Tuning a nanobody against a Thermosporothrix CYTH domain

The target is a CYTH domain-containing protein from Thermosporothrix. Its binding site is a patch of strands and neighbouring loops that mixes basic and hydrophobic side chains.

Target sequence: MIEVEYKGRLTPEMLNTVHYKLQTSSAPKTIQNTDIYYDTANWDLLRQAVFVRIRNQHVLEFKFNEHKDRSHIQSTEHTFFLADMNASWNNLFTSFLPDWQPASTIEEAIARNALSPLATIRNTRQIYTYQAMKISIDHVEELGDFLEIEIQCESTAELPLAHQRISSFLEDLPFQRLKVGYVELWLQKFNHKAYEVGHYQ

Starting nanobody, numbered sequentially along the chain rather than by an antibody scheme: EVQLQASGGGLVQAGGSLRLSCAASRSISLFFEMGWYRQAPGKQRELVASIELSGIINYPDSVKGRFAISRDNAENTVYLQMNSLKPEDTAVYYCNTFTLDEREFWGQGTQVTVSS

Predicted starting complex, target first:
Amino acid sequence: MIEVEYKGRLTPEMLNTVHYKLQTSSAPKTIQNTDIYYDTANWDLLRQAVFVRIRNQHVLEFKFNEHKDRSHIQSTEHTFFLADMNASWNNLFTSFLPDWQPASTIEEAIARNALSPLATIRNTRQIYTYQAMKISIDHVEELGDFLEIEIQCESTAELPLAHQRISSFLEDLPFQRLKVGYVELWLQKFNHKAYEVGHYQ
Amino acid sequence: EVQLQASGGGLVQAGGSLRLSCAASRSISLFFEMGWYRQAPGKQRELVASIELSGIINYPDSVKGRFAISRDNAENTVYLQMNSLKPEDTAVYYCNTFTLDEREFWGQGTQVTVSS
């Protein structure tokens, strides 16, 4: 799956316009997310722009970019439900960490491979589904308020329409697209050394 | 991918009862929330009942005390028990889930018709 994602800071004025645009949608879902990002002590994943997180102790996600063309770069996401008892995530870890020691559970894998928390992001999220877009209004502890809009695509052929839909929704908003995620913003604020290791542009 | 299959609709006299079932293709422990919605002709779809992973249950006032949502984790199924049915409960009923990776899935509808 290819994720097309637009993220930007949210002002009170933008919030009013967003709510107006969404007034005919279903009521939002409100979710509390605690995301713990993991890396090695030497930040080996961050140095490759690979982000590994566990959300709410249930969902393991890998996020990285498989292409170098910045004009069309969208992140690749691989998602694993830890309750599925499917350890295929070992293959992705091996792809990025050559000395990876496979394990049957994520807790064992973290301990065996000396992974430790890189950042913890706490977010209160209101999610709307609107015209095939997932639209999130986020309050992120320590970072502020954000608007996120994403579309999942199965192929690169779908990307132009996905960008067009998101751009149309944003047309009358003073939206400034961020090029980084919440983890990078968190590192910028709370772990400058790790932030400097990453390649955010 | 999640597939939801709703069943149990039908024709019933006012005052009667029906039990709807929604069978999921994945473990329902992977769902943040499961719910039932209904849509009558010419009206907007509305929430009828929801149950969160935590066990929190929500009902609108129009059905509170008459309808009960429950789940069976071993069968990956969510149920809606509908009692004291009224003609205004006539609608197509849909089950819905919101997964832990924040994706929404809908089942096919099942028709409930309550005759006066």

At the outset, the binder's CDR1 rests on target I31 and F81, while CDR3 stretches across target K29, I127, H58 and F81 and meets the basic R55, R125 and K134. All structures here are computed, and every statement about binding is a prediction from a modelled interface, not a measurement.

The first candidate is F98L, in CDR3. Benchmarked against the starting design, it comes out higher for predicted binding and becomes the current lead. Phenylalanine packs on target K29, I31 and I127, whereas leucine keeps only K29. However, binder N96 gains a hydrogen bond to that lysine and binder E104 a salt bridge, so the smaller side chain may be making room for polar partners.

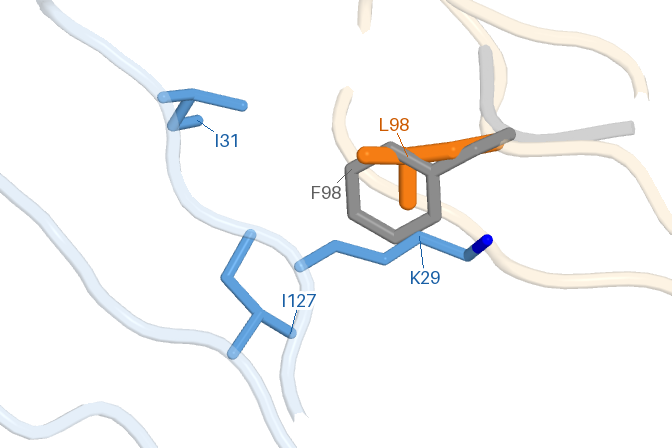
F98L beside target K29, I31 and I127, with the old side chain gray, the new one orange and target residues blue. Here and below, any dashes link polar atoms that lie close in one sampled model; the discussion ignores those that don't recur across predictions.

With F32Y+L100W, predicted affinity improves, and both changes are carried forward. In CDR1, tyrosine preserves the packing on target I31 and adds a hydrogen bond to the backbone of target T30. In CDR3, leucine's contacts with target H58 and F81 give way to tryptophan packing on N56 and H58, with a hydrogen bond to H58. Both rings offer a polar group alongside a flat surface, though their contributions cannot be separated.

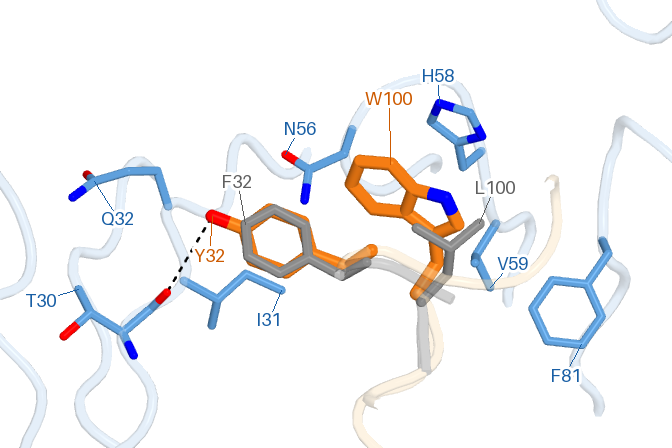
F32Y+L100W with target T30, I31, N56, H58 and F81.

Consider S54D, in CDR2, which tends to leave modelled binding alone. Neither serine nor aspartate makes a lasting contact with the target, so the new charge has no evident partner. The current lead keeps its serine.

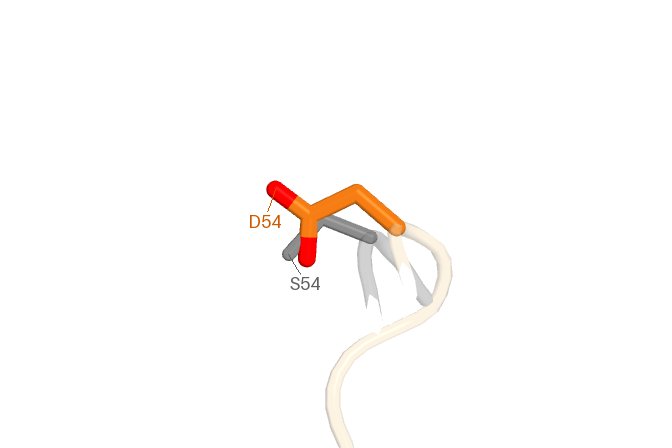
S54D, with no target residue near enough to be drawn.

The predicted affinity of L30D+D101G sinks far below the current lead's. At position 30 in CDR1, aspartate still lies against target F81, but it replaces a hydrophobic side chain with a negative charge close to target D84. At 101 in CDR3, packing on F81 dwindles to glycine grazing V59 and F81. Repulsion and a looser loop could both contribute, and new packing of binder R26 on F81 does not compensate.

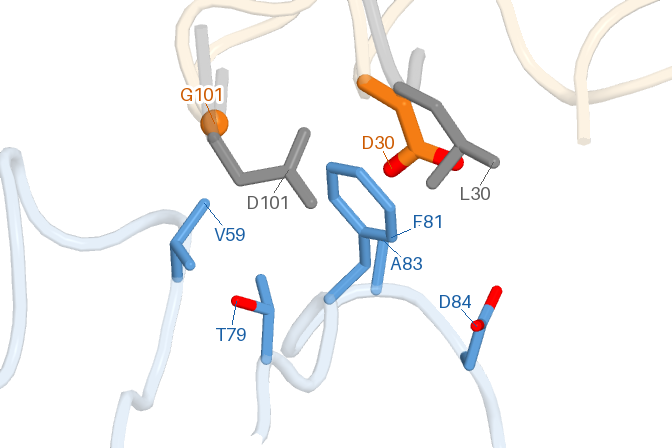
L30D+D101G near target V59, F81 and D84.

If you make Y32F+E102Y, predicted binding goes down sharply. The model cannot place this binder reliably, so only the old contacts can guide us. Binder E102, in CDR3, forms salt bridges with target R55, R125 and K134 and a hydrogen bond to N33. Since phenylalanine at 32 docks well enough in the starting design, the missing negative charge is the stronger suspect.

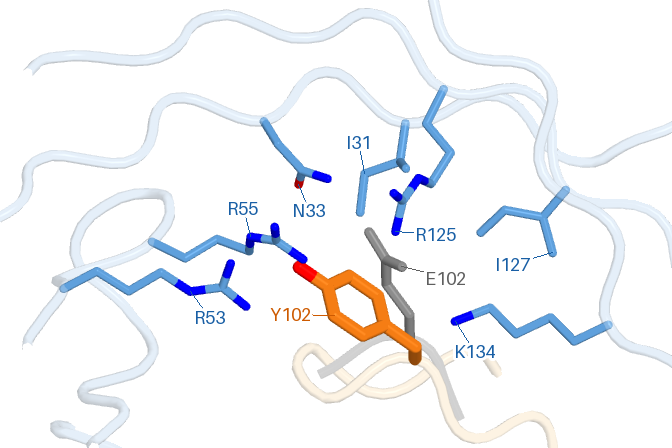
E102Y laid onto the earlier design's pose, among target N33, R55, R125 and K134.

If L30R+W100I goes ahead, the current lead is expected to remain the better binder. Arginine keeps the contact with target F81 and adds a salt bridge to D84, but isoleucine trades tryptophan's hold on target N56 and H58 for F81. The pose shifts: binder L53 reaches H58, while binder D101 leaves F81 and E102 loses its hydrogen bond to target N33. One attractive new charge pair evidently does not guarantee a better interface.

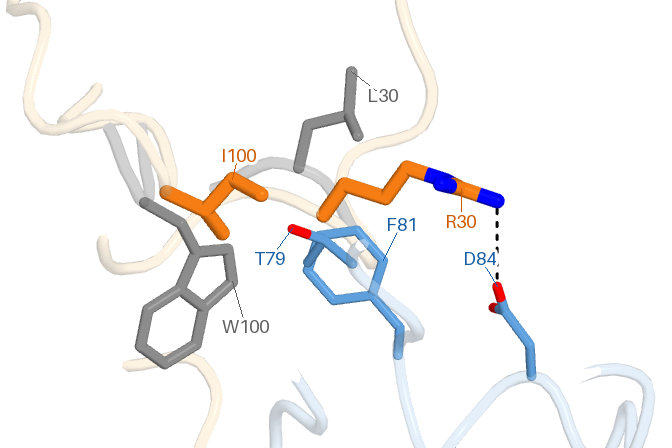
L30R+W100I by target T79, F81 and D84, with the old binder laid onto the new pose.

Against the current lead, D101T+R103K falls lower in predicted binding. Threonine packs on target V59 as well as the F81 that aspartate touches. Further along CDR3, position 103 exchanges a glancing contact with F81 for an equally faint one with target Q152. These small differences do not explain the decline.

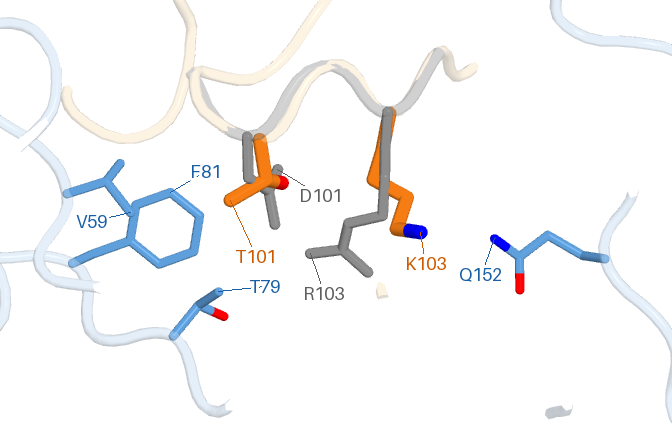
D101T+R103K near target V59, F81 and Q152.

For N96L, in CDR3, predicted affinity is badly compromised. Asparagine hydrogen-bonds to target K29, whereas leucine can only pack against it. Binder E33 also loses its salt bridge to that lysine and L98 its packing, although W100 gains target V59. A nonpolar group here probably disrupts the network that accommodates the lysine's charged tip.

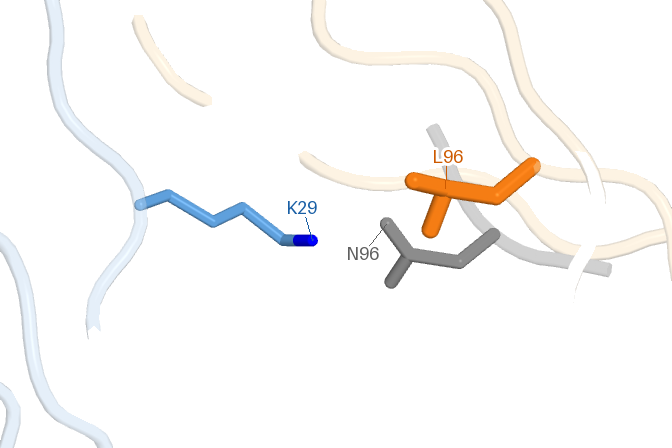
N96L next to target K29.

Now take D101K, which tends to improve modelled binding and becomes the current lead. Aspartate packs on target F81, while the longer lysine hydrogen-bonds to target T79, and the pose shifts. Binder S29 now hydrogen-bonds to target D84 and, through backbone, to H58, and binder Y32 bonds to the backbone of target Q32. In exchange, binder W100 loses its hydrogen bond to H58, and E102 its links to target N33 and R55. The benefit may lie in this reseating as much as in the lysine's own contact.

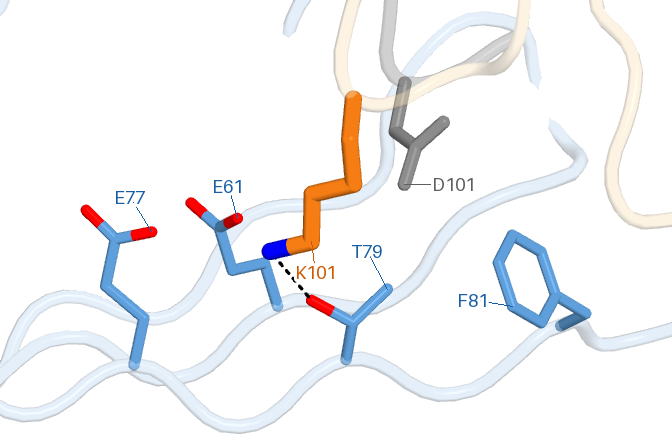
D101K with target E61, E77, T79 and F81.

The computed affinity of S29Y+I56S rises above the current lead's, and both changes stay. In CDR1, tyrosine retains the backbone hydrogen bond to target H58 and replaces serine's bond to D84 with broad packing on F81, A83 and D84. Binder position 56, in CDR2, has no persistent target contact before or after. The ring's extra coverage is the plausible explanation, but neither change is tested alone.

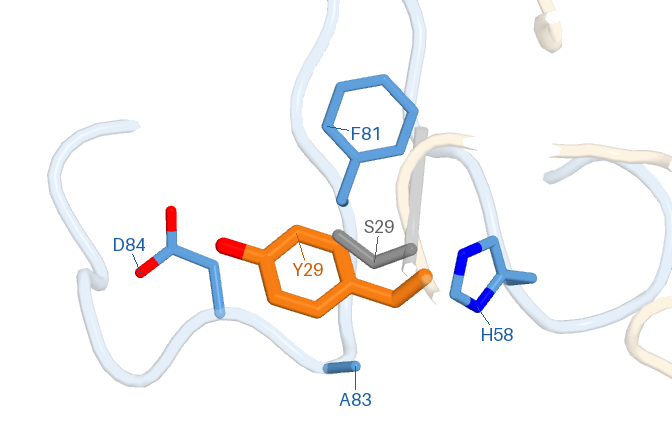
S29Y against target H58, F81, A83 and D84.

Make L30Y+L98W, and predicted binding goes down. Tyrosine packs on target F81 just as leucine does, and tryptophan adds target I127 to its contact with K29. Binder E102 regains target R55, but framework Y37 and CDR3 N96 lose their hydrogen bonds to K29, and binder Y32 its bond to target Q32. As with the original phenylalanine, a large ring at 98 may crowd the lysine's partners.

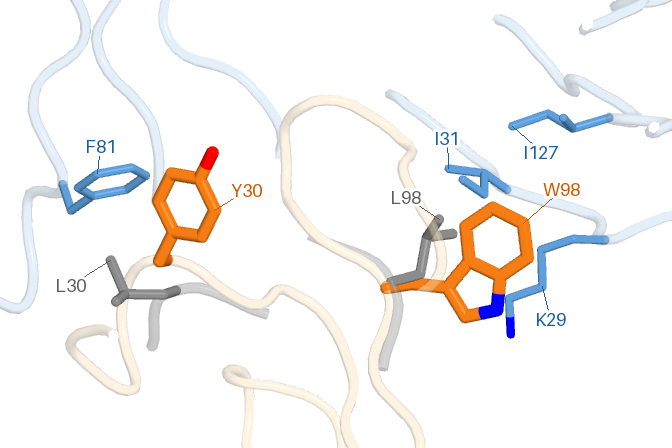
L30Y+L98W with target K29, I31, F81 and I127.

With L30N+Y32L in place, the current lead is predicted to be much the better binder. Asparagine still meets target F81, but leucine at 32 only brushes target I31 and lacks the hydrogen bond to Q32. Binder Y29 comes off target F81 and D84, and W100 off N56. New contacts from CDR3 to target T79, R55 and Q152 fail to offset what looks like a loosened CDR1.

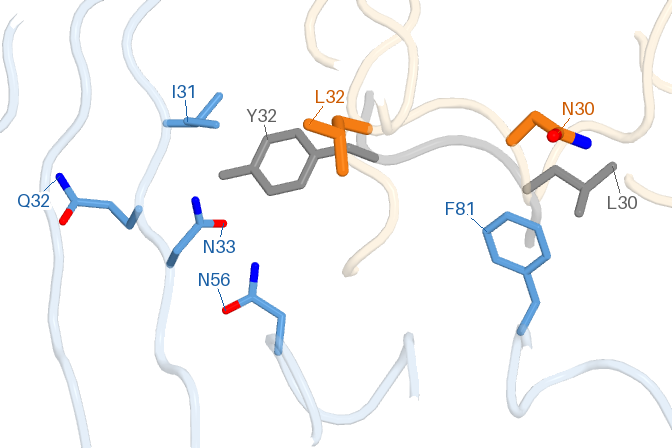
L30N+Y32L near target I31, Q32, N56 and F81.

Set beside the current lead, Y32I is lower for predicted binding. Isoleucine keeps the packing on target I31, but its side chain cannot hydrogen-bond to Q32. Binder W100 also leaves target R55, N56 and H58 and picks up T79, while E102 regains R55. This suggests that the tyrosine helps seat the tryptophan as well as making its own contacts.

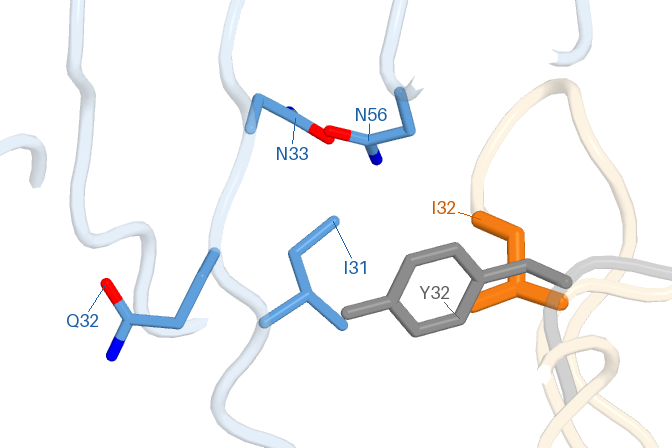
Y32I with target I31, Q32, N33 and N56.

Predicted affinity for Y32H is reduced. Histidine packs on target I31 and hydrogen-bonds to N33 and N56 instead of the Q32 backbone. Binder L98 gains target I31, while K101 loses its packing on T79. A polar ring alone is apparently insufficient, and tyrosine's longer reach may be what suits this position.

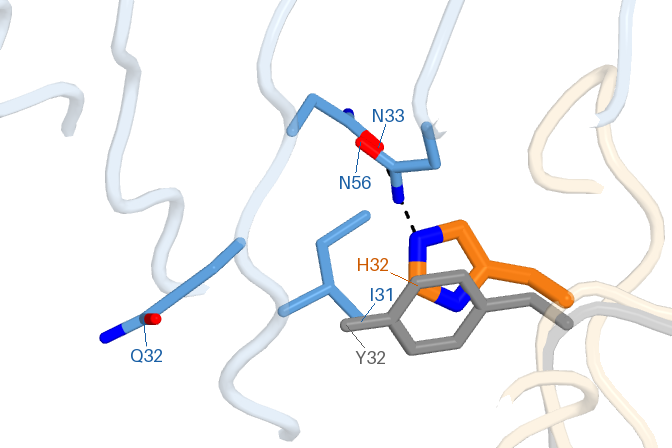
Y32H with target I31, Q32, N33 and N56.

Next comes Y32I+E102F, which worsens modelled binding severely. No trustworthy pose emerges. Y32I alone is less damaging, which points to an added cost from phenylalanine at 102: it could offer hydrophobic surface to target I31 and I127, but cannot replace the salt bridges to R125 and K134.

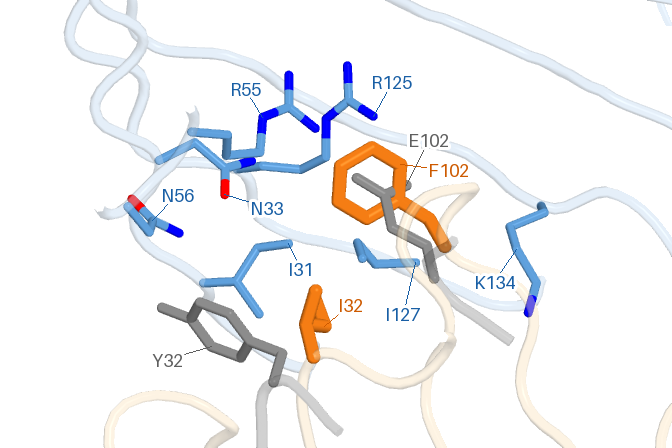
Y32I+E102F among target I31, R125, I127 and K134.

The predicted affinity of Y29S+E102R drops far beneath the current lead's, again without a dependable pose. Serine gives up the ring that covers target F81, A83 and D84, though earlier leads tolerate it. Arginine at 102 is the likelier problem, since it would bring a positive charge to target R125 and K134.

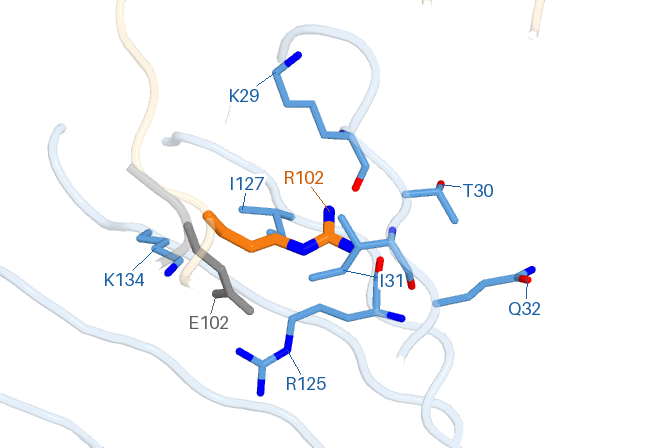
E102R laid onto the earlier design's pose, near target I31, R125, I127 and K134.

If you make E102L, predicted binding goes down. Leucine packs on target R125 and I127, but both salt bridges disappear, along with the packing on I31 and K134. This single change supports a preference for glutamate, and its milder cost hints that a modest neutral side chain is easier to accommodate than a ring or a positive charge.

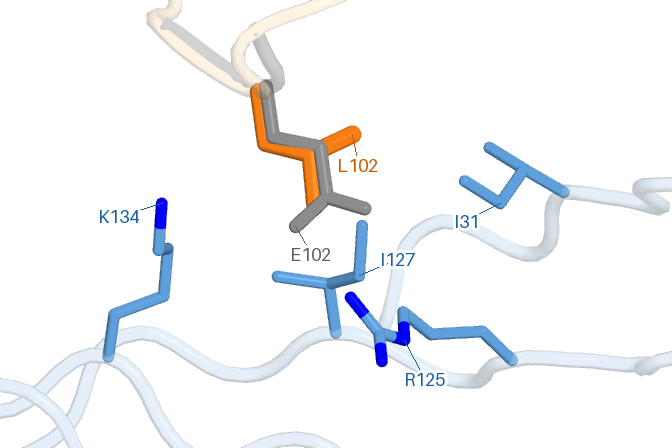
E102L with target I31, R125, I127 and K134.

The best design overall is S29Y+F32Y+I56S+F98L+L100W+D101K. It is predicted to bind far better than the start, with a confidently modelled interface.

Final sequence: EVQLQASGGGLVQAGGSLRLSCAASRSIYLFYEMGWYRQAPGKQRELVASIELSGSINYPDSVKGRFAISRDNAENTVYLQMNSLKPEDTAVYYCNTLTWKEREFWGQGTQVTVSS

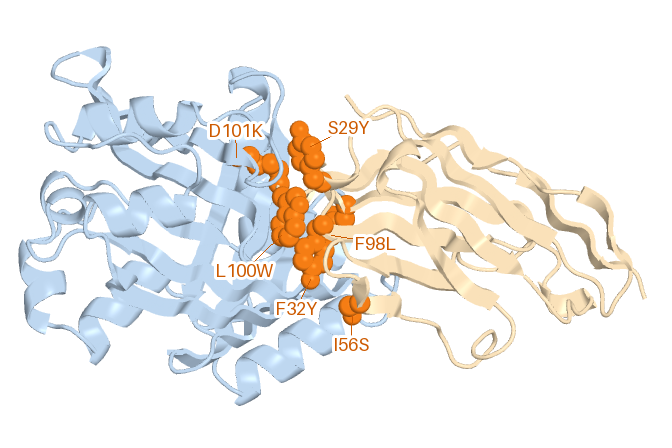
The whole final complex, with the target pale blue, the binder pale orange and side chains that differ from the start as orange spheres.

For this target, the predictions favor a binder that satisfies two basic sites. Target R125 and K134 are best met by glutamate at binder 102, which also packs on I31 and I127. Target K29 is best ringed by the binder's polar E33, Y37, N96 and E104, with a compact leucine at 98 beside them.

Elsewhere they favor aromatic side chains with a polar group: tyrosine at binder 32 for target I31 and the Q32 backbone, tyrosine at 29 for F81, A83 and D84, and tryptophan at 100 across R55, N56, H58, V59 and F81. The support is firmest at 32, where single changes test it. Binder L30 on target F81, L53 on H58 and K101 on T79 complete the surface, while positions 54 and 56 make no steady contact.

The predictions argue against removing the charge at binder 102, making 96 hydrophobic or shortening the tyrosine at 32. On evidence from paired changes, they also disfavor a bulky ring at 98 and an acid at 30, next to target D84.